Our starting design was a nanobody of 121 residues, modelled against a SnoaL-like domain-containing protein from Pelagibacterium.

The target: MKTKITLSGECGNSPKNAFAEKVAVAVLTSDAEMLTQTLTGDCVVAFPDGREARGVEAALAAIAELGAAPEALTITHAITHGRVGAVNGTLVRAGKSVGFAFFLDFKNAKADSIAAIRLYRD

The starting nanobody: QVQLVESGGGLVQAGGSLRLSCAASGFTLSNATTHWYRQAPGKEREWVAAILSRGSRTHYADSVKGRFTISRDNAKNTVYLQMNSLKPEDTAVYYCNVGGWESPDEYYNYWGQGTQVTVSS

Structure prediction before any mutation:
């Protein structure tokens, strides 16, 4: 199955906004390559059902267990300020469109690593 | 057409070993991350292990770390899961899965049909 991905198109010259967008895509597609390079060793990922995963391997496991990849994934907005990023959009799963949002905590002011992710989903 | 075929499952006593294979056709496994998942009856699917496309970097679920080893043979286009010190709680259908980018806006996610592993006490 292929996930059709539509990016926001709004990043301008903001590498940090683009990075936040890529992280959200990586979570929703279970992109272990990107996530392994991006998550800090002590990262925390929180899910809508109240589960938390601590550390890269636990995070990969919990993200992979979110279920089948969506049919389509559309990013609407990706914004960042300081050490915080937010990304929202919609995904299509089993023919149903569902909204989502991420809040991201960067390890530092550079867009190179993620210390925390909190996923919200309709 | 992409196909993933798992094999090597079977019945084994606790403490034993099995080696699972995931052979791919229509797709080059070295271009993507390959995962192993498992699902026991009445349970949700559980992630087991991953091998990344480059550098053969591997990751494992805590429940299997130190007992299971994922590896890839690029010449045979096959990923393996070596399962040692098997326990009854490892009983499940084991699935291989590949994920990766086909183009800048398409991410693919293919599954095999699964192979049954049964560990008796």

Every structure and every effect on binding here was computed, not measured. Numbering runs sequentially along each chain, without an antibody scheme.

The nanobody's CDR3 lay along the target's first strand, with Asp105, Tyr107 and Asn109 pairing backbone to backbone with target Ile5, Thr3 and Met1. Binder Glu102 formed a salt bridge with target Lys2, and binder Trp101 rested on target Ile5 and Val25. CDR1 and CDR2 met the target's helix around Glu33, while the framework covered its helical stretch from Glu57 to Ala64.

## Mutant 1: Y108K

Binder Tyr108 only grazed target Met1 and Lys2. With Y108K, the predicted association deteriorated sharply. No reliable pose emerged. A lysine near target Lys2 may have been repelled, though the tyrosine could also have supported the loop.

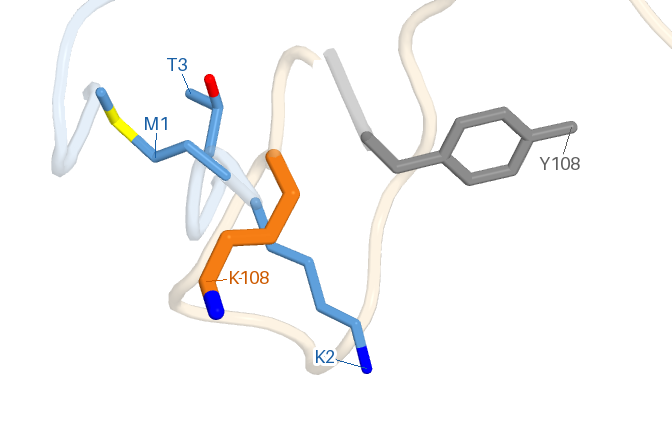
Y108K overlaid on the earlier pose, with the old side chain gray, the new one orange, and target Met1, Lys2 and Thr3 blue. In every panel, a dashed line is a polar contact in that particular model; a bond that most other predictions lack is treated as absent in the text.

## Mutant 2: R54I+S56G+E106T

Binder Arg54 brushed target Glu33, Ser56 had no lasting partner, and Glu106 skimmed target Lys2 and Thr3. Once R54I+S56G+E106T was in the sequence, predicted affinity was much higher, and this became the working design. Binder Thr106 now packed against target Lys2, and framework Trp47 against target Glu65. Closer packing may have helped, but we cannot credit any one substitution.

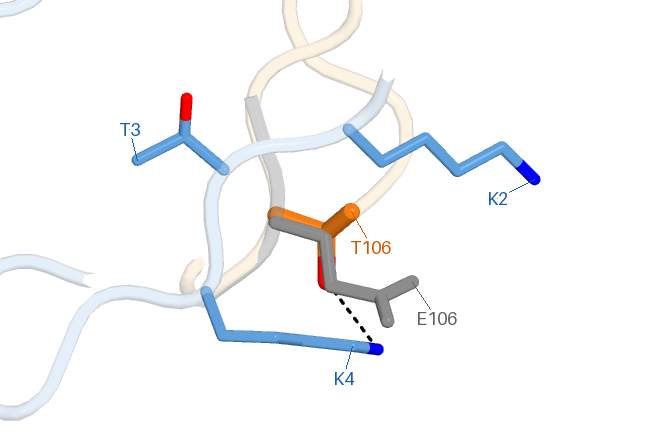
E106T beside target Lys2, Thr3 and Lys4.

## Mutant 3: A32S+L52M

Binder Ala32 lightly touched target Glu33, while binder Leu52 sat against the target's Ala32, Glu33 and Thr36. After A32S+L52M, computed affinity was far lower. Met52 kept the same partners, but binder His59 lost its packing on target Thr36 and its hydrogen bond to target Glu57. Binder Trp47 also lost a backbone hydrogen bond to target Glu65, suggesting that the pair unsettled the surrounding fit.

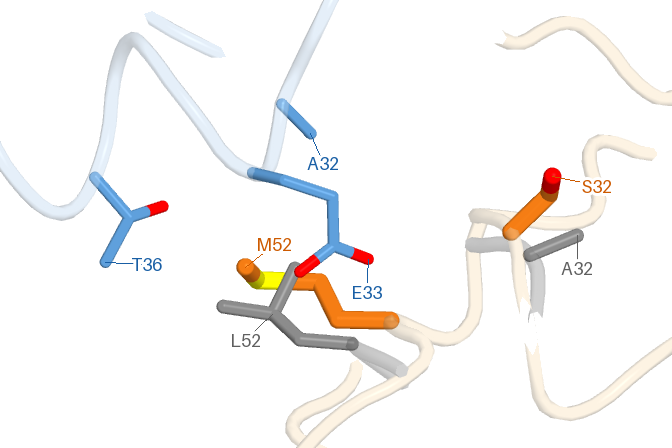
L52M and A32S with target Ala32, Glu33 and Thr36.

## Mutant 4: Y107P

Binder Tyr107 paired with the backbone of target Thr3 and leaned on target Thr29 and Asp31. Y107P was predicted to be strongly affinity-lowering. The nanobody could not be placed with confidence. Proline has no backbone amide hydrogen, so it probably broke the strand pairing while also removing the aromatic packing.

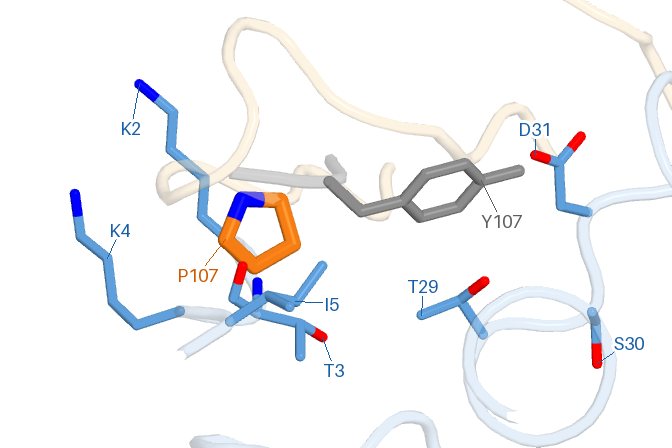
Y107P overlaid on the earlier pose near target Thr3, Thr29 and Asp31.

## Mutant 5: L52Y+S53N+Y108Q

In the binder, Leu52 lay on the target helix, Ser53 hydrogen-bonded to target Glu33, and Tyr108 grazed target Met1 and Lys2. The modelled affinity of L52Y+S53N+Y108Q trailed far behind that of the working design. There was no trustworthy pose to inspect, so crowding at the helix remained only a guess.

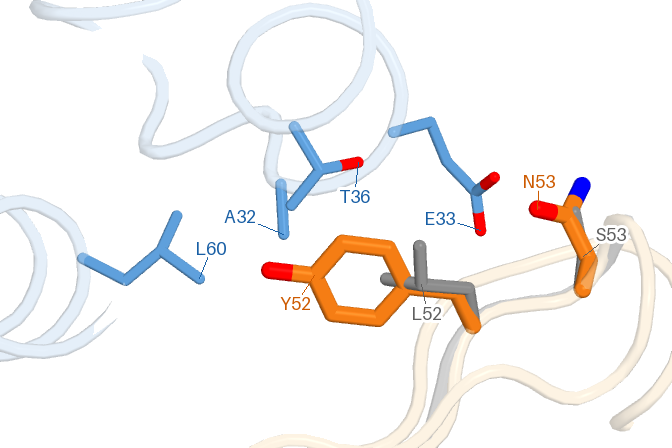
L52Y and S53N overlaid on the earlier pose near target Ala32, Glu33 and Thr36.

## Mutant 6: A32N+I54D+T106N

Binder Ala32 and Ile54 lay at the fringe of target Glu33, and binder Thr106 rested on target Lys2. With A32N+I54D+T106N, the computed association weakened greatly. The binding arrangement was left uncertain. Aspartate near the target's glutamate may have caused repulsion, although either asparagine could have contributed.

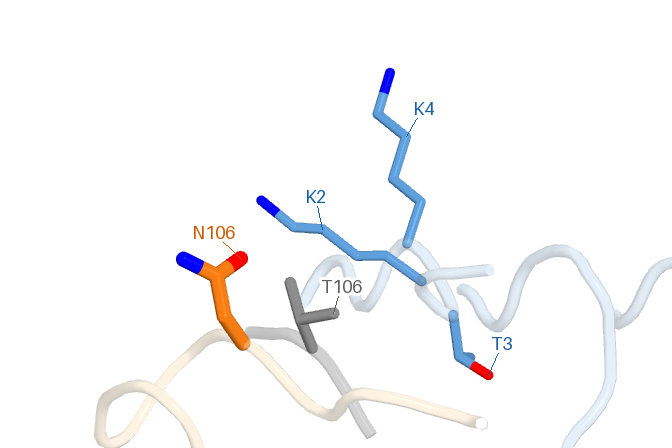
T106N with target Lys2, Thr3 and Lys4.

## Mutant 7: L52F+S53Y

Binder Leu52 covered target Ala32, Glu33 and Thr36, and binder Ser53 made two hydrogen bonds to that glutamate. Once L52F+S53Y was introduced, expected affinity was much lower. Phe52 no longer packed on target Ala32, which binder His35 now met, and Tyr53 lost both hydrogen bonds. Bonds to target Glu57 and Glu65 went too. Two aromatic rings were probably too bulky here.

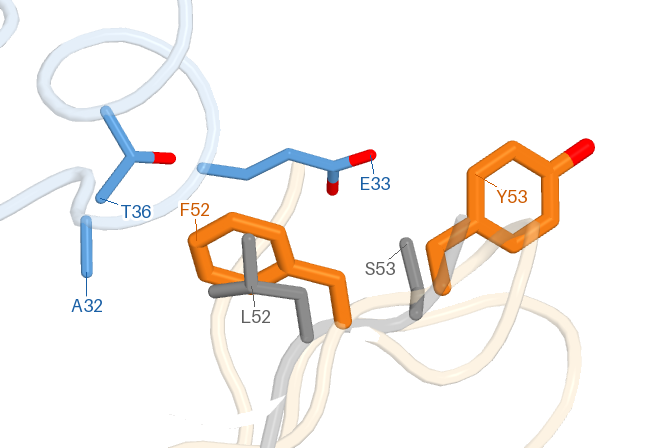
L52F and S53Y with target Ala32, Glu33 and Thr36.

## Mutant 8: I54N

Binder Ile54 made only glancing contact with target Glu33. After I54N, predicted affinity was lower. Asn54 brushed target Glu33 and Gln37, and binder Trp47 lost its packing against target Glu65. Isoleucine may have helped seat the nanobody, though its own contacts hardly explained the difference.

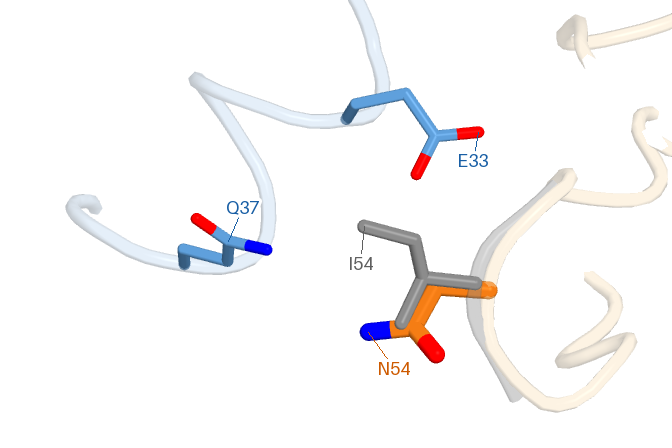
I54N beside target Glu33 and Gln37.

## Mutant 9: A32G+T33V

Binder Ala32 just reached target Glu33, and binder Thr33 hydrogen-bonded to it. A32G+T33V was predicted to be affinity-enhancing and became the working design. Gly32 had no persistent contact, while Val33 packed against the glutamate. Valine resembles threonine in shape and may have suited the glutamate's carbon stem, or glycine may have let the loop adjust.

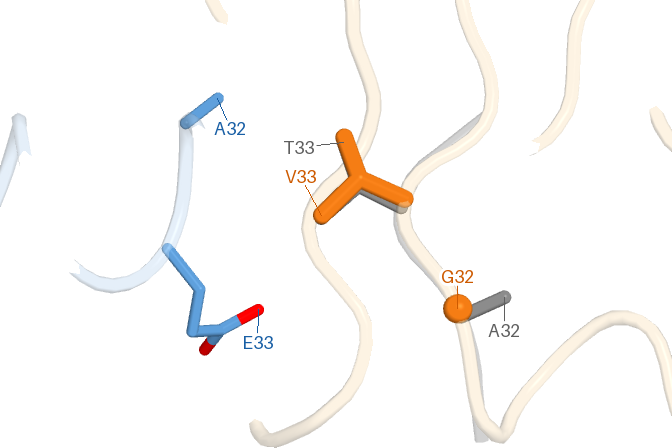
T33V and A32G with target Ala32 and Glu33.

## Mutant 10: V33R+D105V+T106E

Binder Val33 and Thr106 rested on target Glu33 and Lys2, respectively, and binder Asp105 held target Lys4 by a salt bridge and Ile5 by its backbone. The computed affinity of V33R+D105V+T106E fell far short of the working design's. No dependable pose resulted. Losing the aspartate's charge and inserting a long arginine were both plausible causes.

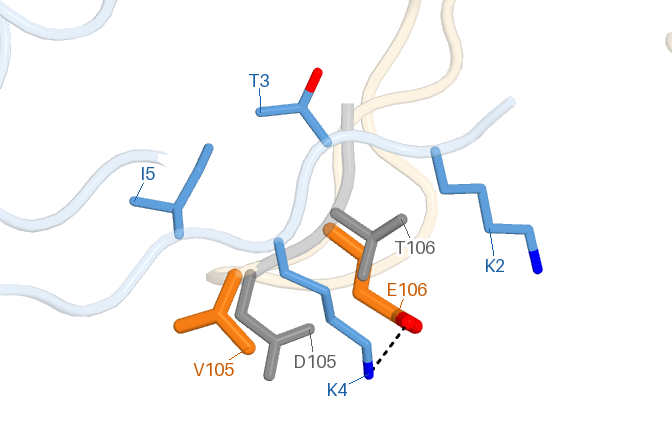
D105V and T106E with target Lys2 through Ile5.

## Mutant 11: L52Y+E102P

Binder Leu52 sat on the helix around target Glu33, and binder Glu102 formed its salt bridge with target Lys2. With L52Y+E102P, the modelled association deteriorated severely. The complex was poorly defined. Proline removed a charge and may have distorted CDR3, while tyrosine may have crowded the helix.

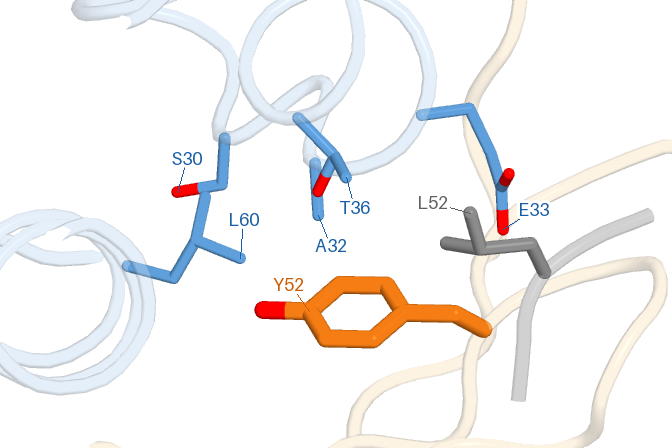
L52Y with target Ala32, Glu33, Thr36 and Leu60.

## Mutant 12: G32A+G100A+E102D

Binder Gly32 and Gly100 had no consistent target partners, whereas Glu102 engaged target Lys2. Once G32A+G100A+E102D was in place, predicted affinity was far lower. The nanobody found no convincing position. Aspartate kept the charge but may have lacked the reach, and alanines may have restricted loop shapes that glycine allowed.

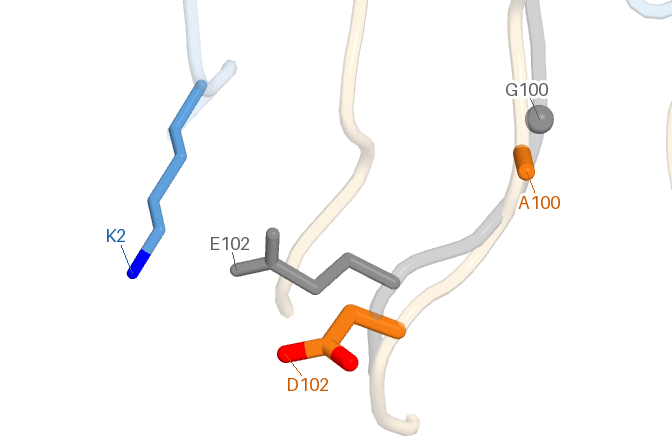
E102D and G100A with target Lys2.

## Mutant 13: N109H

Binder Asn109 shared a backbone hydrogen bond with target Met1. After N109H, computed affinity was higher, and the substitution joined the working design. His109 kept that bond, packed against target Met1, Thr29 and Ala69, and hydrogen-bonded to target Thr3. A ring offering both surface and polar atoms apparently outweighed the loss of one hydrogen bond between binder Ser53 and target Glu33.

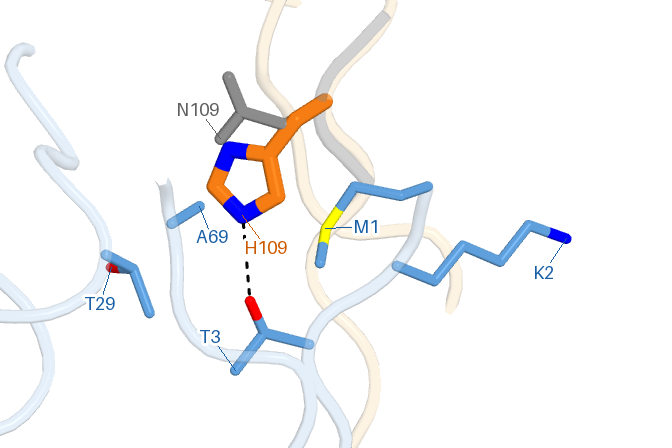
N109H among target Met1, Thr3, Thr29 and Ala69.

## Mutant 14: I54Y+E102I

Binder Ile54 now packed against target Glu33 and made a backbone hydrogen bond to it, while binder Glu102 still paired with target Lys2. I54Y+E102I was modelled as affinity-lowering. Both new residues merely skimmed those partners, and binder His109 lost much of its packing and its bond to target Thr3. These losses, including the salt bridge, probably outweighed the hydrogen bonds gained elsewhere.

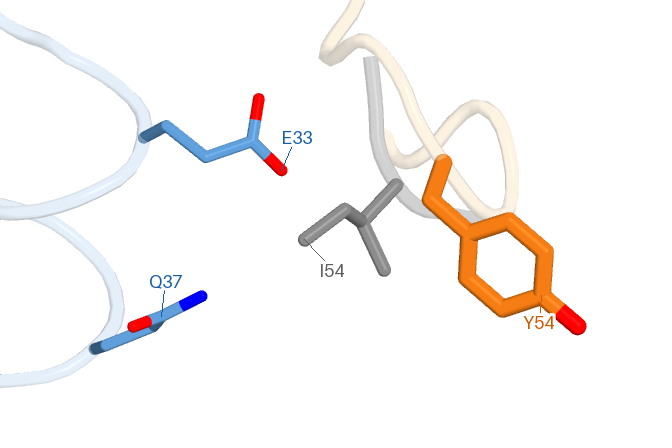
I54Y beside target Glu33 and Gln37.

## Mutant 15: Y107L+Y110Q

Binder Tyr107 paired with target Thr3 and lay against target Thr29 and Asp31, while binder Tyr110 brushed target Met1 and Lys2. The affinity predicted for Y107L+Y110Q trailed the working design's by a wide margin. Leu107 kept the backbone bond but traded target Asp31 for Ile5, and Gln110 grazed only target Met1. Binder Ile54 and His109 also lost packing. Strand pairing alone seemed insufficient without one or both rings.

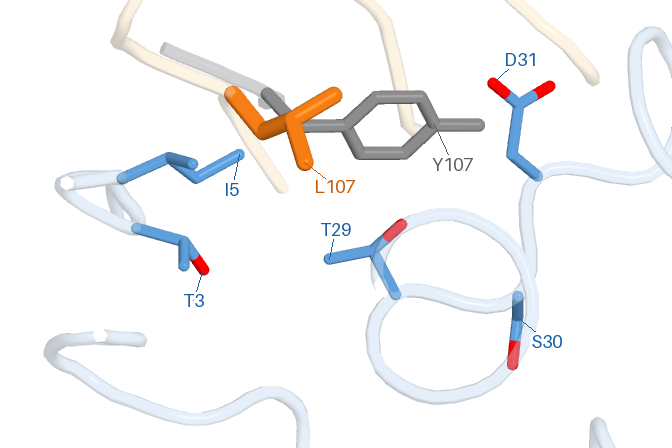
Y107L with target Thr3, Ile5, Thr29 and Asp31.

## Mutant 16: E102W

Binder Glu102 both packed against target Lys2 and complemented its charge. With E102W, the predicted association became far weaker. No credible pose remained. This single substitution suggested that a bulky, neutral ring could not stand in for the flexible acid.

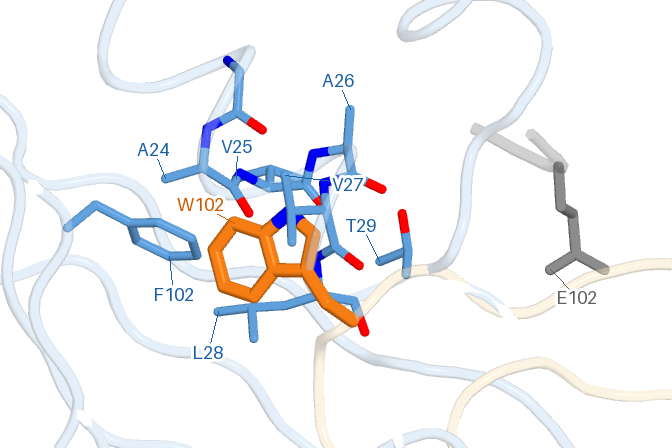
E102W overlaid on the earlier pose, with target Val23 through Thr29 and target Phe102.

## Mutant 17: E102K+D105G+H109T

Binder Glu102 and Asp105 formed salt bridges with target Lys2 and Lys4, and binder His109 contacted target Met1, Thr3, Thr29 and Ala69. Once E102K+D105G+H109T was in the sequence, expected affinity dropped steeply. The pose was too uncertain to read. Removing two acids and adding a lysine probably suited this positively charged strand poorly, and losing the histidine may have added to the cost.

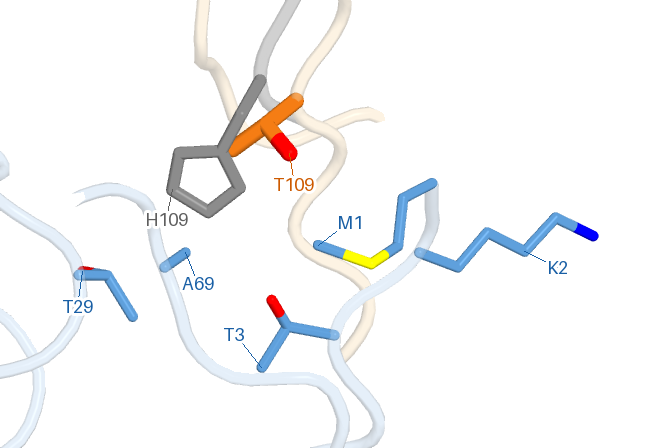
H109T with target Met1, Thr3, Thr29 and Ala69.

## What the predictions favor

The best design overall was mutant 13, carrying A32G+T33V+R54I+S56G+E106T+N109H. Its predicted binding was far better than that of the starting design, and its interface was modelled with confidence.

Its sequence: QVQLVESGGGLVQAGGSLRLSCAASGFTLSNGVTHWYRQAPGKEREWVAAILSIGGRTHYADSVKGRFTISRDNAKNTVYLQMNSLKPEDTAVYYCNVGGWESPDTYYHYWGQGTQVTVSS

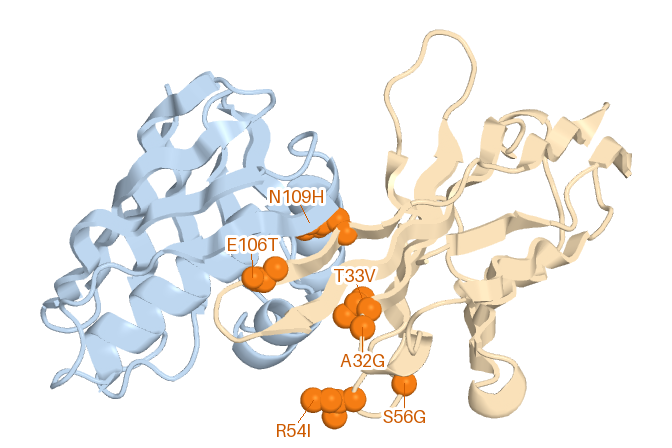
The final complex, with the target pale blue, the binder pale orange, and side chains that differ from the start as orange spheres.

So what does this target want? Along its first strand, the predictions favor backbone pairing through binder positions 105, 107 and 109, with an acidic Glu102 and Asp105 facing target Lys2 and Lys4. They favor tyrosines at binder positions 107 and 108, and a histidine at 109 that can both pack and hydrogen-bond.

Around target Glu33, they favor modest, mostly aliphatic binder side chains: Val33, Leu52 and Ile54, with a small Ser53. Several of these preferences, like that for binder Thr106, rest on grouped substitutions. Binder Tyr37, Trp47, His59, Lys65 and Trp101 also carried the interface, but were never varied.

The predictions argue against proline in the paired strand, added positive charge near the target's lysines, and aromatic bulk at binder positions 52 and 53. They also argue for keeping binder Glu102, since every mutant that replaced it was predicted to bind less well.